# Editing an antibody Fv against the copper chaperone PCu(A)C

The starting design was an antibody Fv set against the strands and adjoining loops of the copper chaperone PCu(A)C from Thermus islandicus. Every structure and every verdict on binding here came from computation, not experiment.

Target: MLLTLGALVWAHGNPSDHAHGPSEGALQAEGLWVRYLAGDTAALFGTLFNPGPAPVRILGLRSSVAVKVELHRTRLDPDTGVARMEPVEAYSLAPGARLELRPGGYHIMLMGLKRPLKPGEEVQVEVLLEGGKSLRLSAPVRPAP

Starting design: VH: QVQLLESGAVLARPGTSVKISCKASGFTLDDYIMHWVKQRPGQGLEWIGGNFVFLLGAMYDPKFQGRVTITADTSTSTVFMELSSLRSEDTAVYYCARQDYTGFDYWGQGTLVTVSS VL: DIQMTQSPSSLSASVGDRVTITCKASQDIDNRLSWYQQKPEKAPKSLIYYGNKLEDGVPSRFSGSGSGTDYTLTISSLQPEDFATYYCLQSLSNPLTFGGGTKVEIK

Computed backbone of the complex, before any changes:
Amino acid sequence: MLLTLGALVWAHGNPSDHAHGPSEGALQAEGLWVRYLAGDTAALFGTLFNPGPAPVRILGLRSSVAVKVELHRTRLDPDTGVARMEPVEAYSLAPGARLELRPGGYHIMLMGLKRPLKPGEEVQVEVLLEGGKSLRLSAPVRPAP
Amino acid sequence: QVQLLESGAVLARPGTSVKISCKASGFTLDDYIMHWVKQRPGQGLEWIGGNFVFLLGAMYDPKFQGRVTITADTSTSTVFMELSSLRSEDTAVYYCARQDYTGFDYWGQGTLVTVSS
Amino acid sequence: DIQMTQSPSSLSASVGDRVTITCKASQDIDNRLSWYQQKPEKAPKSLIYYGNKLEDGVPSRFSGSGSGTDYTLTISSLQPEDFATYYCLQSLSNPLTFGGGTKVEIK
């Protein structure tokens, strides 16, 4: 359980330089939080941001607290008006782009939770990037409203 | 006391649509995943889809080919299933169920939908 | 999709018998496996969740065991009210899938 609330923390070969993101870790996060759903599922919300000059491609996700972690989106079918959730295999953030993770839109699903999640605990999610690199997100669990 | 009360039996013609409801009491709908399960006469149980109420969306078994719509109205604590382009093989009992952790711990009484030409 | 193979499809047994029903998943489902009892013209009733956890109010003669791909429901001493059809369900991966069912009949 790490102390970083809704922020990305990289260690990339230079221990004195953590005030700004590393070069391949241009993907940053803000306002991250987790909602425990009463099933064995949770969802992670917040904002992912690519401040760098090159595209950042998300290839997958994982977490020690869940069997399966996926980026999902809710799509409204324009012909029927039906809201359908579906997994997203890969996602690219263009330079300067933001991905909002929110109910009814994109969100990160943690499925098959290996234990109950407690309000206030930090959940770690590893983002798998193109090029064999990864990034750790940390997000607190919020209580149900 | 947790209860799931489904709407009454329906007789429908092929090619039409049916919308059935499942009224929940004794719990907050947002906090759960609500499922629909089909059972044809003399057959086993078949999962149709699940409503992630807080996420404002549902997931479906592809076998229903976009003919099913699962929705929720939290103000009335009710989940709905609409099945369109009805066929004779849609004749079945349809159950709603609440998922708590890994199990469907409460089930509705079932709604018989009969599709006859 | 995760296929659930449930066996046997039916069995005959006497009151007092030990009954074993199995479900085999096509891939590891990490105990996301639940068991249901259904009597004719009734909704299913939850018995076991998370592979081996007994639902409140379910008699202790029911037990679940197994892990990975192989799961078992055991009734240690069959009672008259246990004659029913039993289903397993995997809930790890969408679409969720039931086993084909096991009808337990009086011998």

Numbering runs sequentially along each chain. Binder residues are labelled heavy or light, and unlabelled residues belong to the target.

In the starting model, CDR-H2 laid heavy F52, heavy F54 and heavy L55 across a largely hydrophobic surface that included L37, F45, M85 and M109. Heavy D31 formed a salt bridge with R35, and CDR-H3 met A38 and D40. Light R32 reached D40, G112 and L113, while other light-chain residues touched V67 and K68.

## Heavy F52→Y + heavy L56→R + heavy Q99→Y

Heavy F52 rested on M85 and M109, heavy L56 lay against G104, and heavy Q99 only grazed G39 and D40. The combination was predicted to be beneficial and became the incumbent, the design to beat.

Heavy Y52 and heavy R56 kept their predecessors' partners, while heavy Y99 leaned on A38 and D40 and hydrogen-bonded to the latter. Heavy I33 gained contact with A38 as heavy Y32 lost it, and light R32 lost its salt bridge. Heavy Y99, offering both a ring and a hydroxyl, was a plausible contributor, but no edit was tested alone.

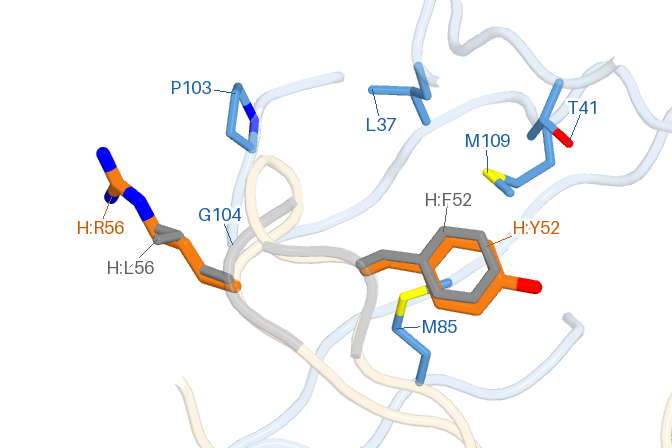
Heavy F52→Y and heavy L56→R near M85, G104 and M109, with old side chains gray, new ones orange and target residues blue. Here and below, any dashes link polar atoms that lie close in one sampled model; the description keeps to bonds found in a majority of the models.

## Heavy F54→I

The ring of heavy F54 sat among W33, R35, L37, F45 and P103. Replacing it was predicted to be strongly deleterious.

Isoleucine reached only R35 and L37. Hydrophobicity alone was apparently not enough: a short, branched side chain could not span the site as the flat ring had.

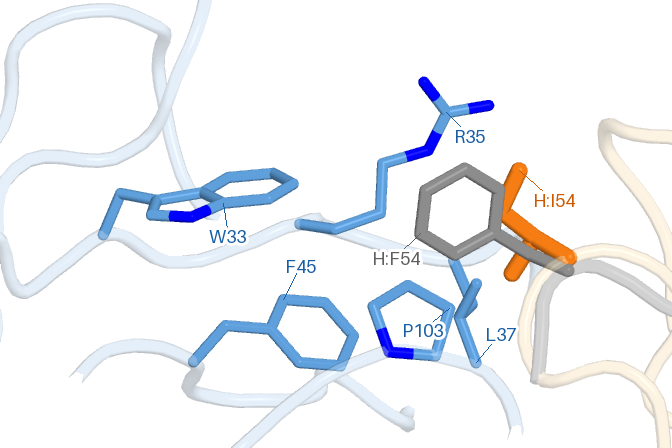
Heavy F54→I among W33, R35, L37, F45 and P103.

## Heavy I33→L

Heavy I33, in CDR-H1, contacted A38 and T41. This small change was predicted to be severely deleterious.

The variant could not be placed reliably on the target, leaving no contacts to explain the result. Moving the branch one carbon outward may have spoiled the fit or the loop's shape.

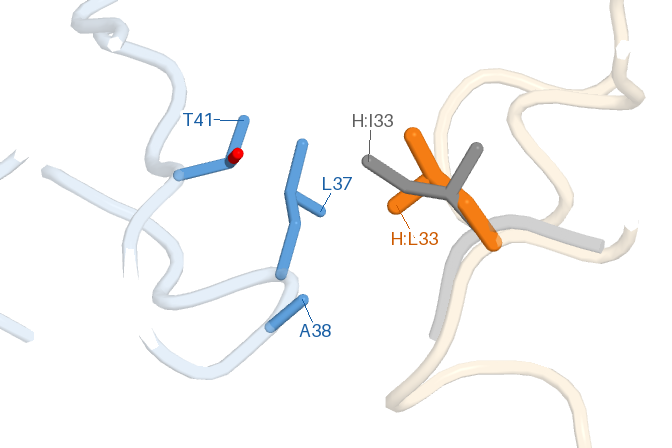
Heavy I33→L beside L37, A38 and T41, superimposed on the incumbent's pose.

## Heavy F54→L + heavy G57→T + light R32→V

Heavy F54 filled its hydrophobic site, and heavy G57 skimmed T74, A83 and M85. Light R32 lay against G112 and hydrogen-bonded to the backbone of G112 and L113. Together the edits were predicted to be strongly deleterious.

No trustworthy pose emerged. Losing the ring was a reasonable suspect after the isoleucine result, although valine also could not have made the arginine's hydrogen bonds.

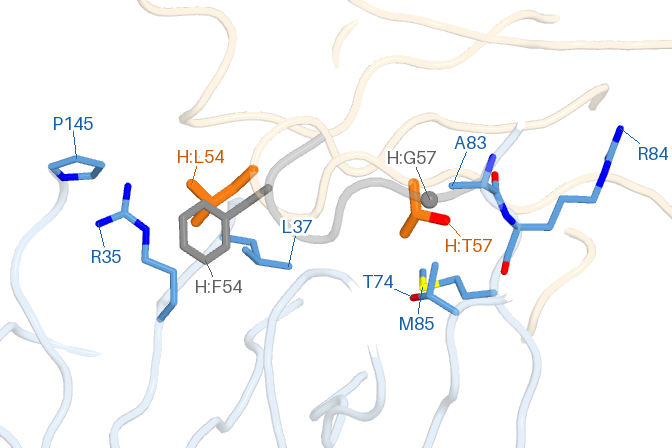
Heavy F54→L and heavy G57→T with R35, L37, T74, A83 and M85.

## Heavy Y52→N + heavy G57→Y + heavy T102→S + light R32→N

Heavy Y52 covered M85 and M109, heavy G57 lay near T74, A83 and M85, heavy T102 touched D40, and light R32 held the backbone of G112 and L113. The predicted effect was heavily deleterious.

The model settled on no dependable arrangement. Removing a ring from the methionines, crowding the glycine's position or shortening the arginine could each have contributed.

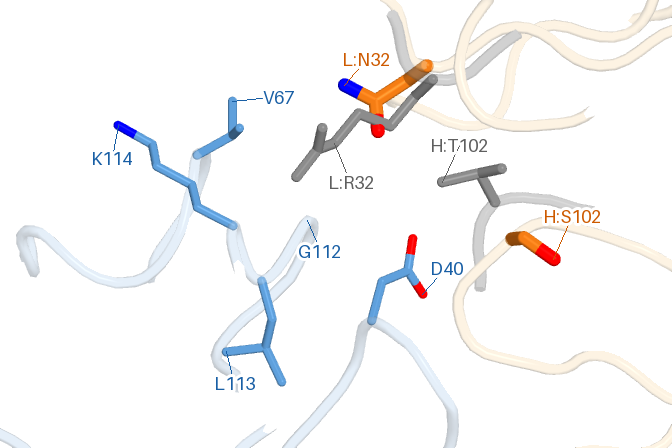
Light R32→N and heavy T102→S near D40, G112 and L113, overlaid on the incumbent's pose.

## Heavy A58→E + heavy T102→I + light D30→F + light S93→Y

Heavy A58 made main-chain hydrogen bonds with A83 and M85, and heavy T102 touched D40. Light D30 met V67, and light S93 hydrogen-bonded to K68. This variant was predicted to be strongly deleterious.

Heavy E58 kept the backbone pairing, heavy I102 shifted to G39, light F30 stayed on V67, and light Y93 merely leaned on K68. Light R32 regained its salt bridge, but heavy F54 lost W33 and heavy Y99 lost its hydrogen bond to D40. The cost may have been spread over several sites.

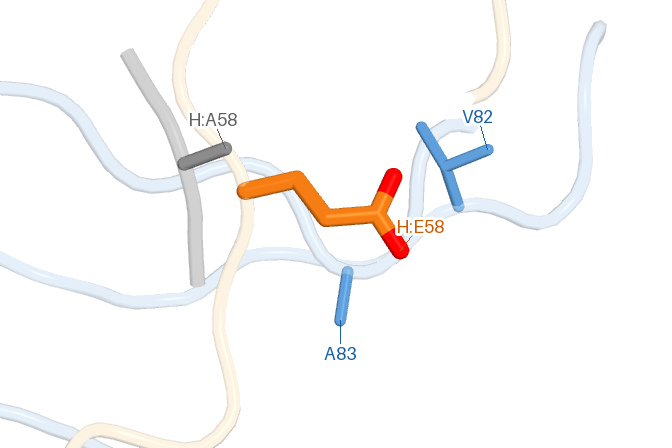
Heavy A58→E beside V82 and A83.

## Heavy D31→E + heavy F54→G + light L92→F

Heavy D31 paired with R35, heavy F54 occupied the site beside it, and light L92 rested on V67. Changing all three was predicted to be severely deleterious.

The complex could not be modelled with confidence. Glycine would have left the phenylalanine's site empty, the likeliest cause, though the other edits were not tested separately.

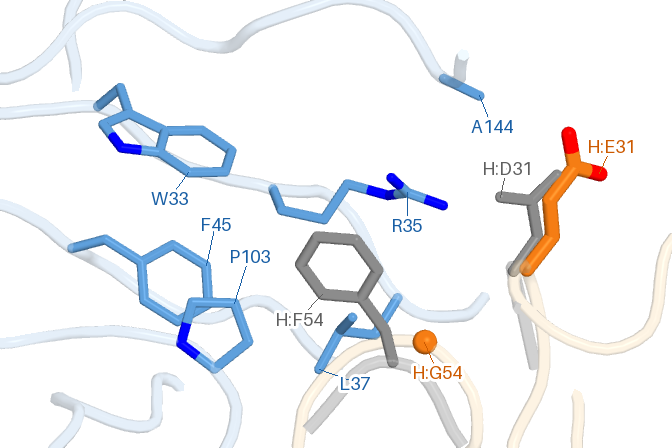
Heavy F54→G and heavy D31→E with W33, R35, L37 and F45, superimposed on the incumbent's pose.

## Heavy D31→P + heavy F54→L + heavy A58→V + heavy M59→P

These positions supplied the R35 salt bridge, the ring against W33 and F45, the backbone pairing with A83 and M85, and a side-chain contact with M85, respectively. The set was predicted to be strongly deleterious.

The Fv adopted a different pose, in which none of the new residues consistently met the target. Besides the lost ring and charge, the prolines, which restrict the backbone and lack an amide hydrogen, may have distorted the loops.

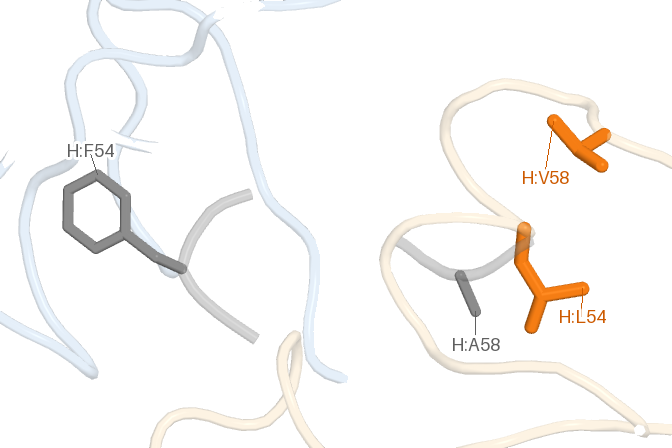
Heavy F54→L and heavy A58→V, with the incumbent overlaid on the variant's pose and no target residue near enough to draw.

## Heavy Y101→L + light D30→Y + light N94→T + light P95→I

Heavy Y101 lay against G39 and D40, and light D30 against V67. Light N94 and light P95 had no consistent target partner. The edits were predicted to be beneficial, and all four passed into the new incumbent.

Heavy L101 only brushed the loop, light Y30 kept V67, light T94 grazed H72, M109 and M111, and light I95 stayed clear. Light S93 lost its hydrogen bond to K68. These contacts did not explain the gain, although a ring may suit V67 better than a carboxylate does.

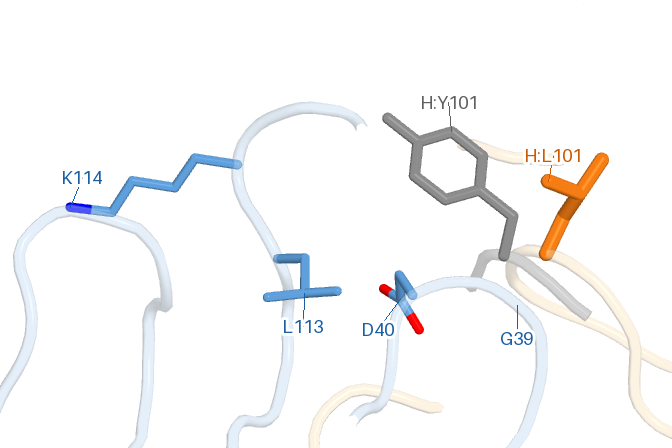
Heavy Y101→L near G39, D40, L113 and K114.

## Heavy G57→K + heavy T102→L + light R32→G

Heavy G57 sat close to T74, A83 and M85, and heavy T102 grazed D40. In this incumbent, light R32 formed a salt bridge with D40 as well as bonding to G112 and L113. The prediction was strongly deleterious.

No reliable pose was found. As in the earlier variants that replaced both heavy G57 and light R32, crowding at one could not be distinguished from lost hydrogen bonds at the other.

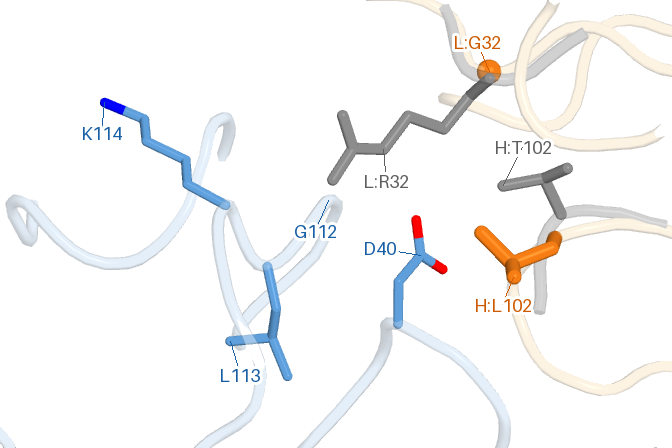
Light R32→G and heavy T102→L near D40, G112 and L113, overlaid on the incumbent's pose.

## Heavy D31→G + heavy L55→V + light Y30→G + light L92→A

Heavy D31 paired with R35, and heavy L55 nestled among L37, F45, M85 and H107. Light Y30 touched V67, and light L92 touched V67 and K68. Shrinking all four was predicted to be heavily deleterious.

Heavy D30 took over the salt bridge, and heavy V55 kept its backbone hydrogen bonds but fell short of M85. Both light-chain positions lost contact, and heavy Y99 lost its hydrogen bond to D40. The combined loss of packing probably accounted for the decline.

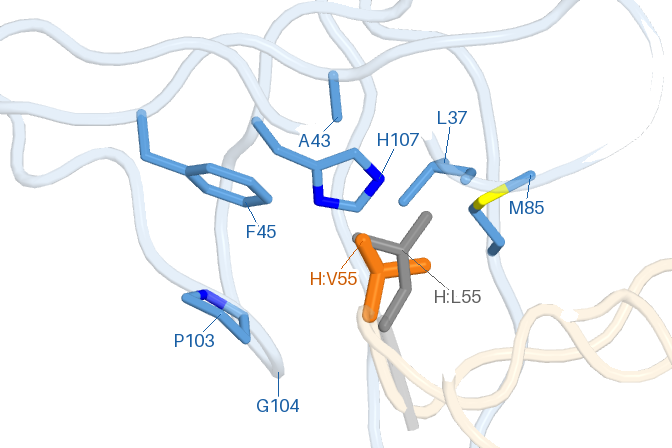
Heavy L55→V among L37, F45, M85 and H107.

## Heavy A58→V

Heavy A58 engaged A83 and M85 through its backbone. Valine was predicted to be neutral and was not carried forward.

The M85 bond survived, while the A83 bond and the hydrogen bond from heavy Y99 to D40 disappeared. New packing elsewhere, including heavy L55 against M109, may have compensated.

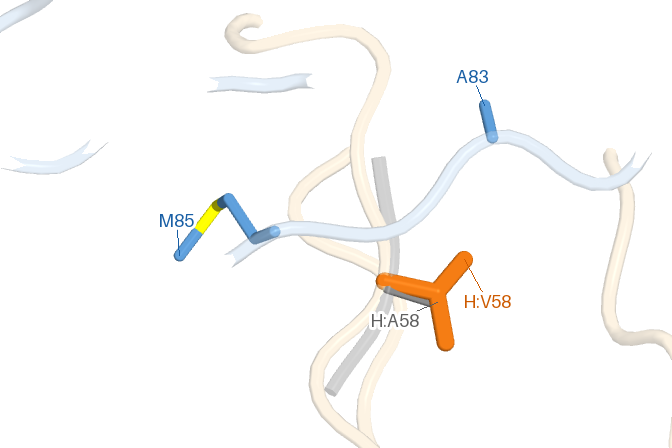
Heavy A58→V beside A83 and M85.

## Heavy G57→A

Heavy G57 made only glancing contact with T74, A83 and M85. Adding a methyl group was predicted to be deleterious.

Alanine pressed against A83 and M85, and heavy Y99 again lost its hydrogen bond, though that had also happened in the neutral variant. More contact was no advantage here. The space may be too tight, or the loop may need a backbone conformation that favors glycine.

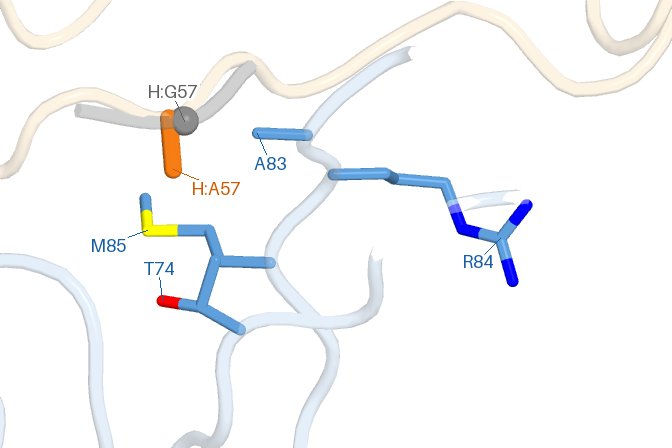
Heavy G57→A with T74, A83, R84 and M85.

## Heavy G57→S + heavy T102→I + light S93→R

All three original residues touched the target only lightly: heavy G57 at T74, A83 and M85, heavy T102 at D40, and light S93 at K68. The variant was predicted to be deleterious.

Heavy S57 hydrogen-bonded to T74, and light R93 gained M111 and a salt bridge with E70. Heavy I102 lost contact, and heavy Y99 lost its bond to D40. The result fitted a preference for glycine without isolating it.

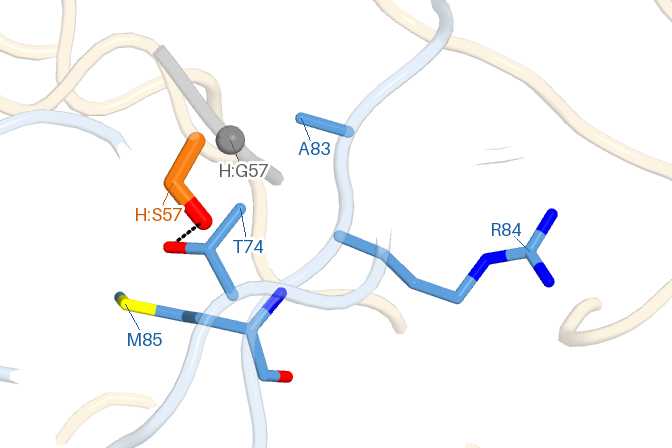
Heavy G57→S with T74, A83, R84 and M85.

## Heavy T102→S

Heavy T102 sat at the fringe of D40. Removing its methyl group was predicted to be beneficial, and this variant became the incumbent.

Heavy S102 hydrogen-bonded to D40 through its backbone, heavy D100 gained main-chain bonds with G39 and D40, and heavy L101 settled against D40. The smaller residue probably let CDR-H3 fit the target loop more closely. The same edit had appeared in a strongly deleterious combination, where its companions may have masked any benefit.

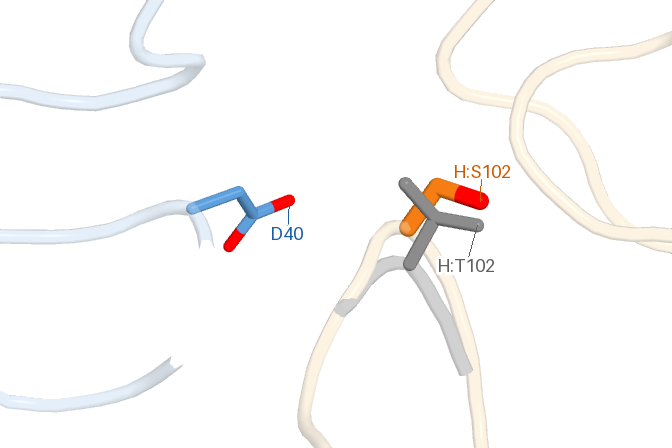
Heavy T102→S beside D40.

## Heavy F54→W + heavy D100→S + light Y30→T

Heavy F54 still sat among W33, R35, L37, F45 and P103, heavy D100 hydrogen-bonded to the backbone of G39 and D40, and light Y30 touched V67. These edits were predicted to be strongly deleterious.

Tryptophan kept R35 but otherwise moved to T41, A42 and A43, suggesting that it was too large for the original site. Heavy S100 lost the bonds to G39, light T30 retained V67, and CDR-H1 contacts were rearranged. The blame could not be assigned to one edit.

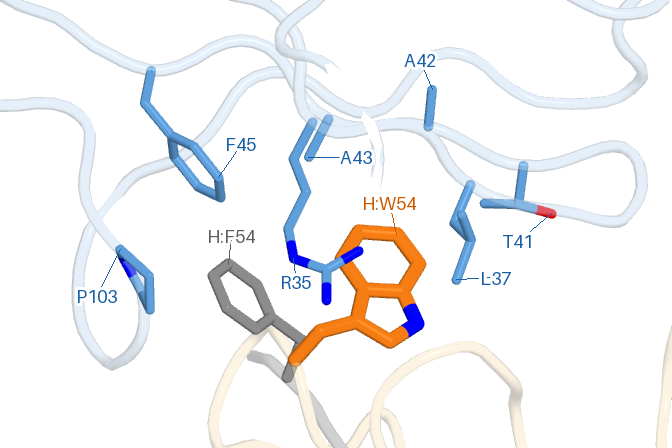
Heavy F54→W with R35, L37, T41, A42, A43 and F45.

## The resulting design and the target's preferences

The best design carried heavy F52→Y + heavy L56→R + heavy Q99→Y + heavy Y101→L + heavy T102→S + light D30→Y + light N94→T + light P95→I. It was predicted to be a large improvement on the start, with a confidently modelled interface.

Final design: VH: QVQLLESGAVLARPGTSVKISCKASGFTLDDYIMHWVKQRPGQGLEWIGGNYVFLRGAMYDPKFQGRVTITADTSTSTVFMELSSLRSEDTAVYYCARYDLSGFDYWGQGTLVTVSS VL: DIQMTQSPSSLSASVGDRVTITCKASQDIYNRLSWYQQKPEKAPKSLIYYGNKLEDGVPSRFSGSGSGTDYTLTISSLQPEDFATYYCLQSLSTILTFGGGTKVEIK

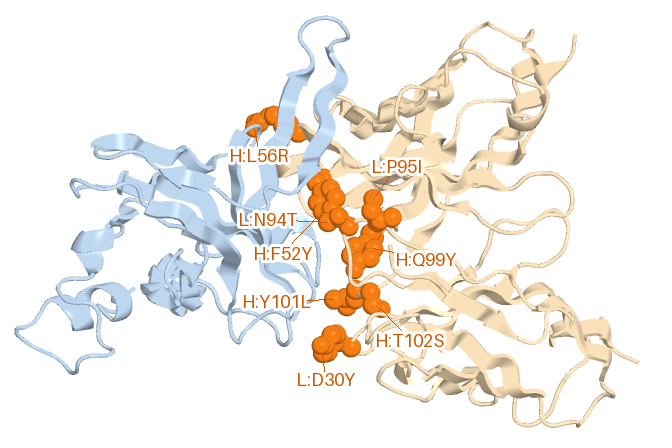
The whole final complex, with the target pale blue, the binder pale orange and side chains that differ from the start as orange spheres.

The predictions favored a hydrophobic CDR-H2 centre: phenylalanine at heavy 54 against W33, L37 and F45, leucine at heavy 55, and an aromatic ring at heavy 52 over M85 and M109. They also favored glycine at heavy 57, backbone pairing from heavy 58, and isoleucine at heavy 33 against A38 and T41. The loop at G39 and D40 was best met by CDR-H3 backbone hydrogen bonds, with a small serine at heavy 102.

Tyrosine at heavy 99, an acidic partner for R35, arginine at light 32, and tyrosine at light 30 and leucine at light 92 against V67 completed the favored interface. The evidence for these, as for heavy 52 and heavy 55, came only from combined edits.

The predictions argued most clearly against resizing heavy F54, swapping heavy I33 for leucine, or adding a side chain at heavy 57, even one that made new contacts.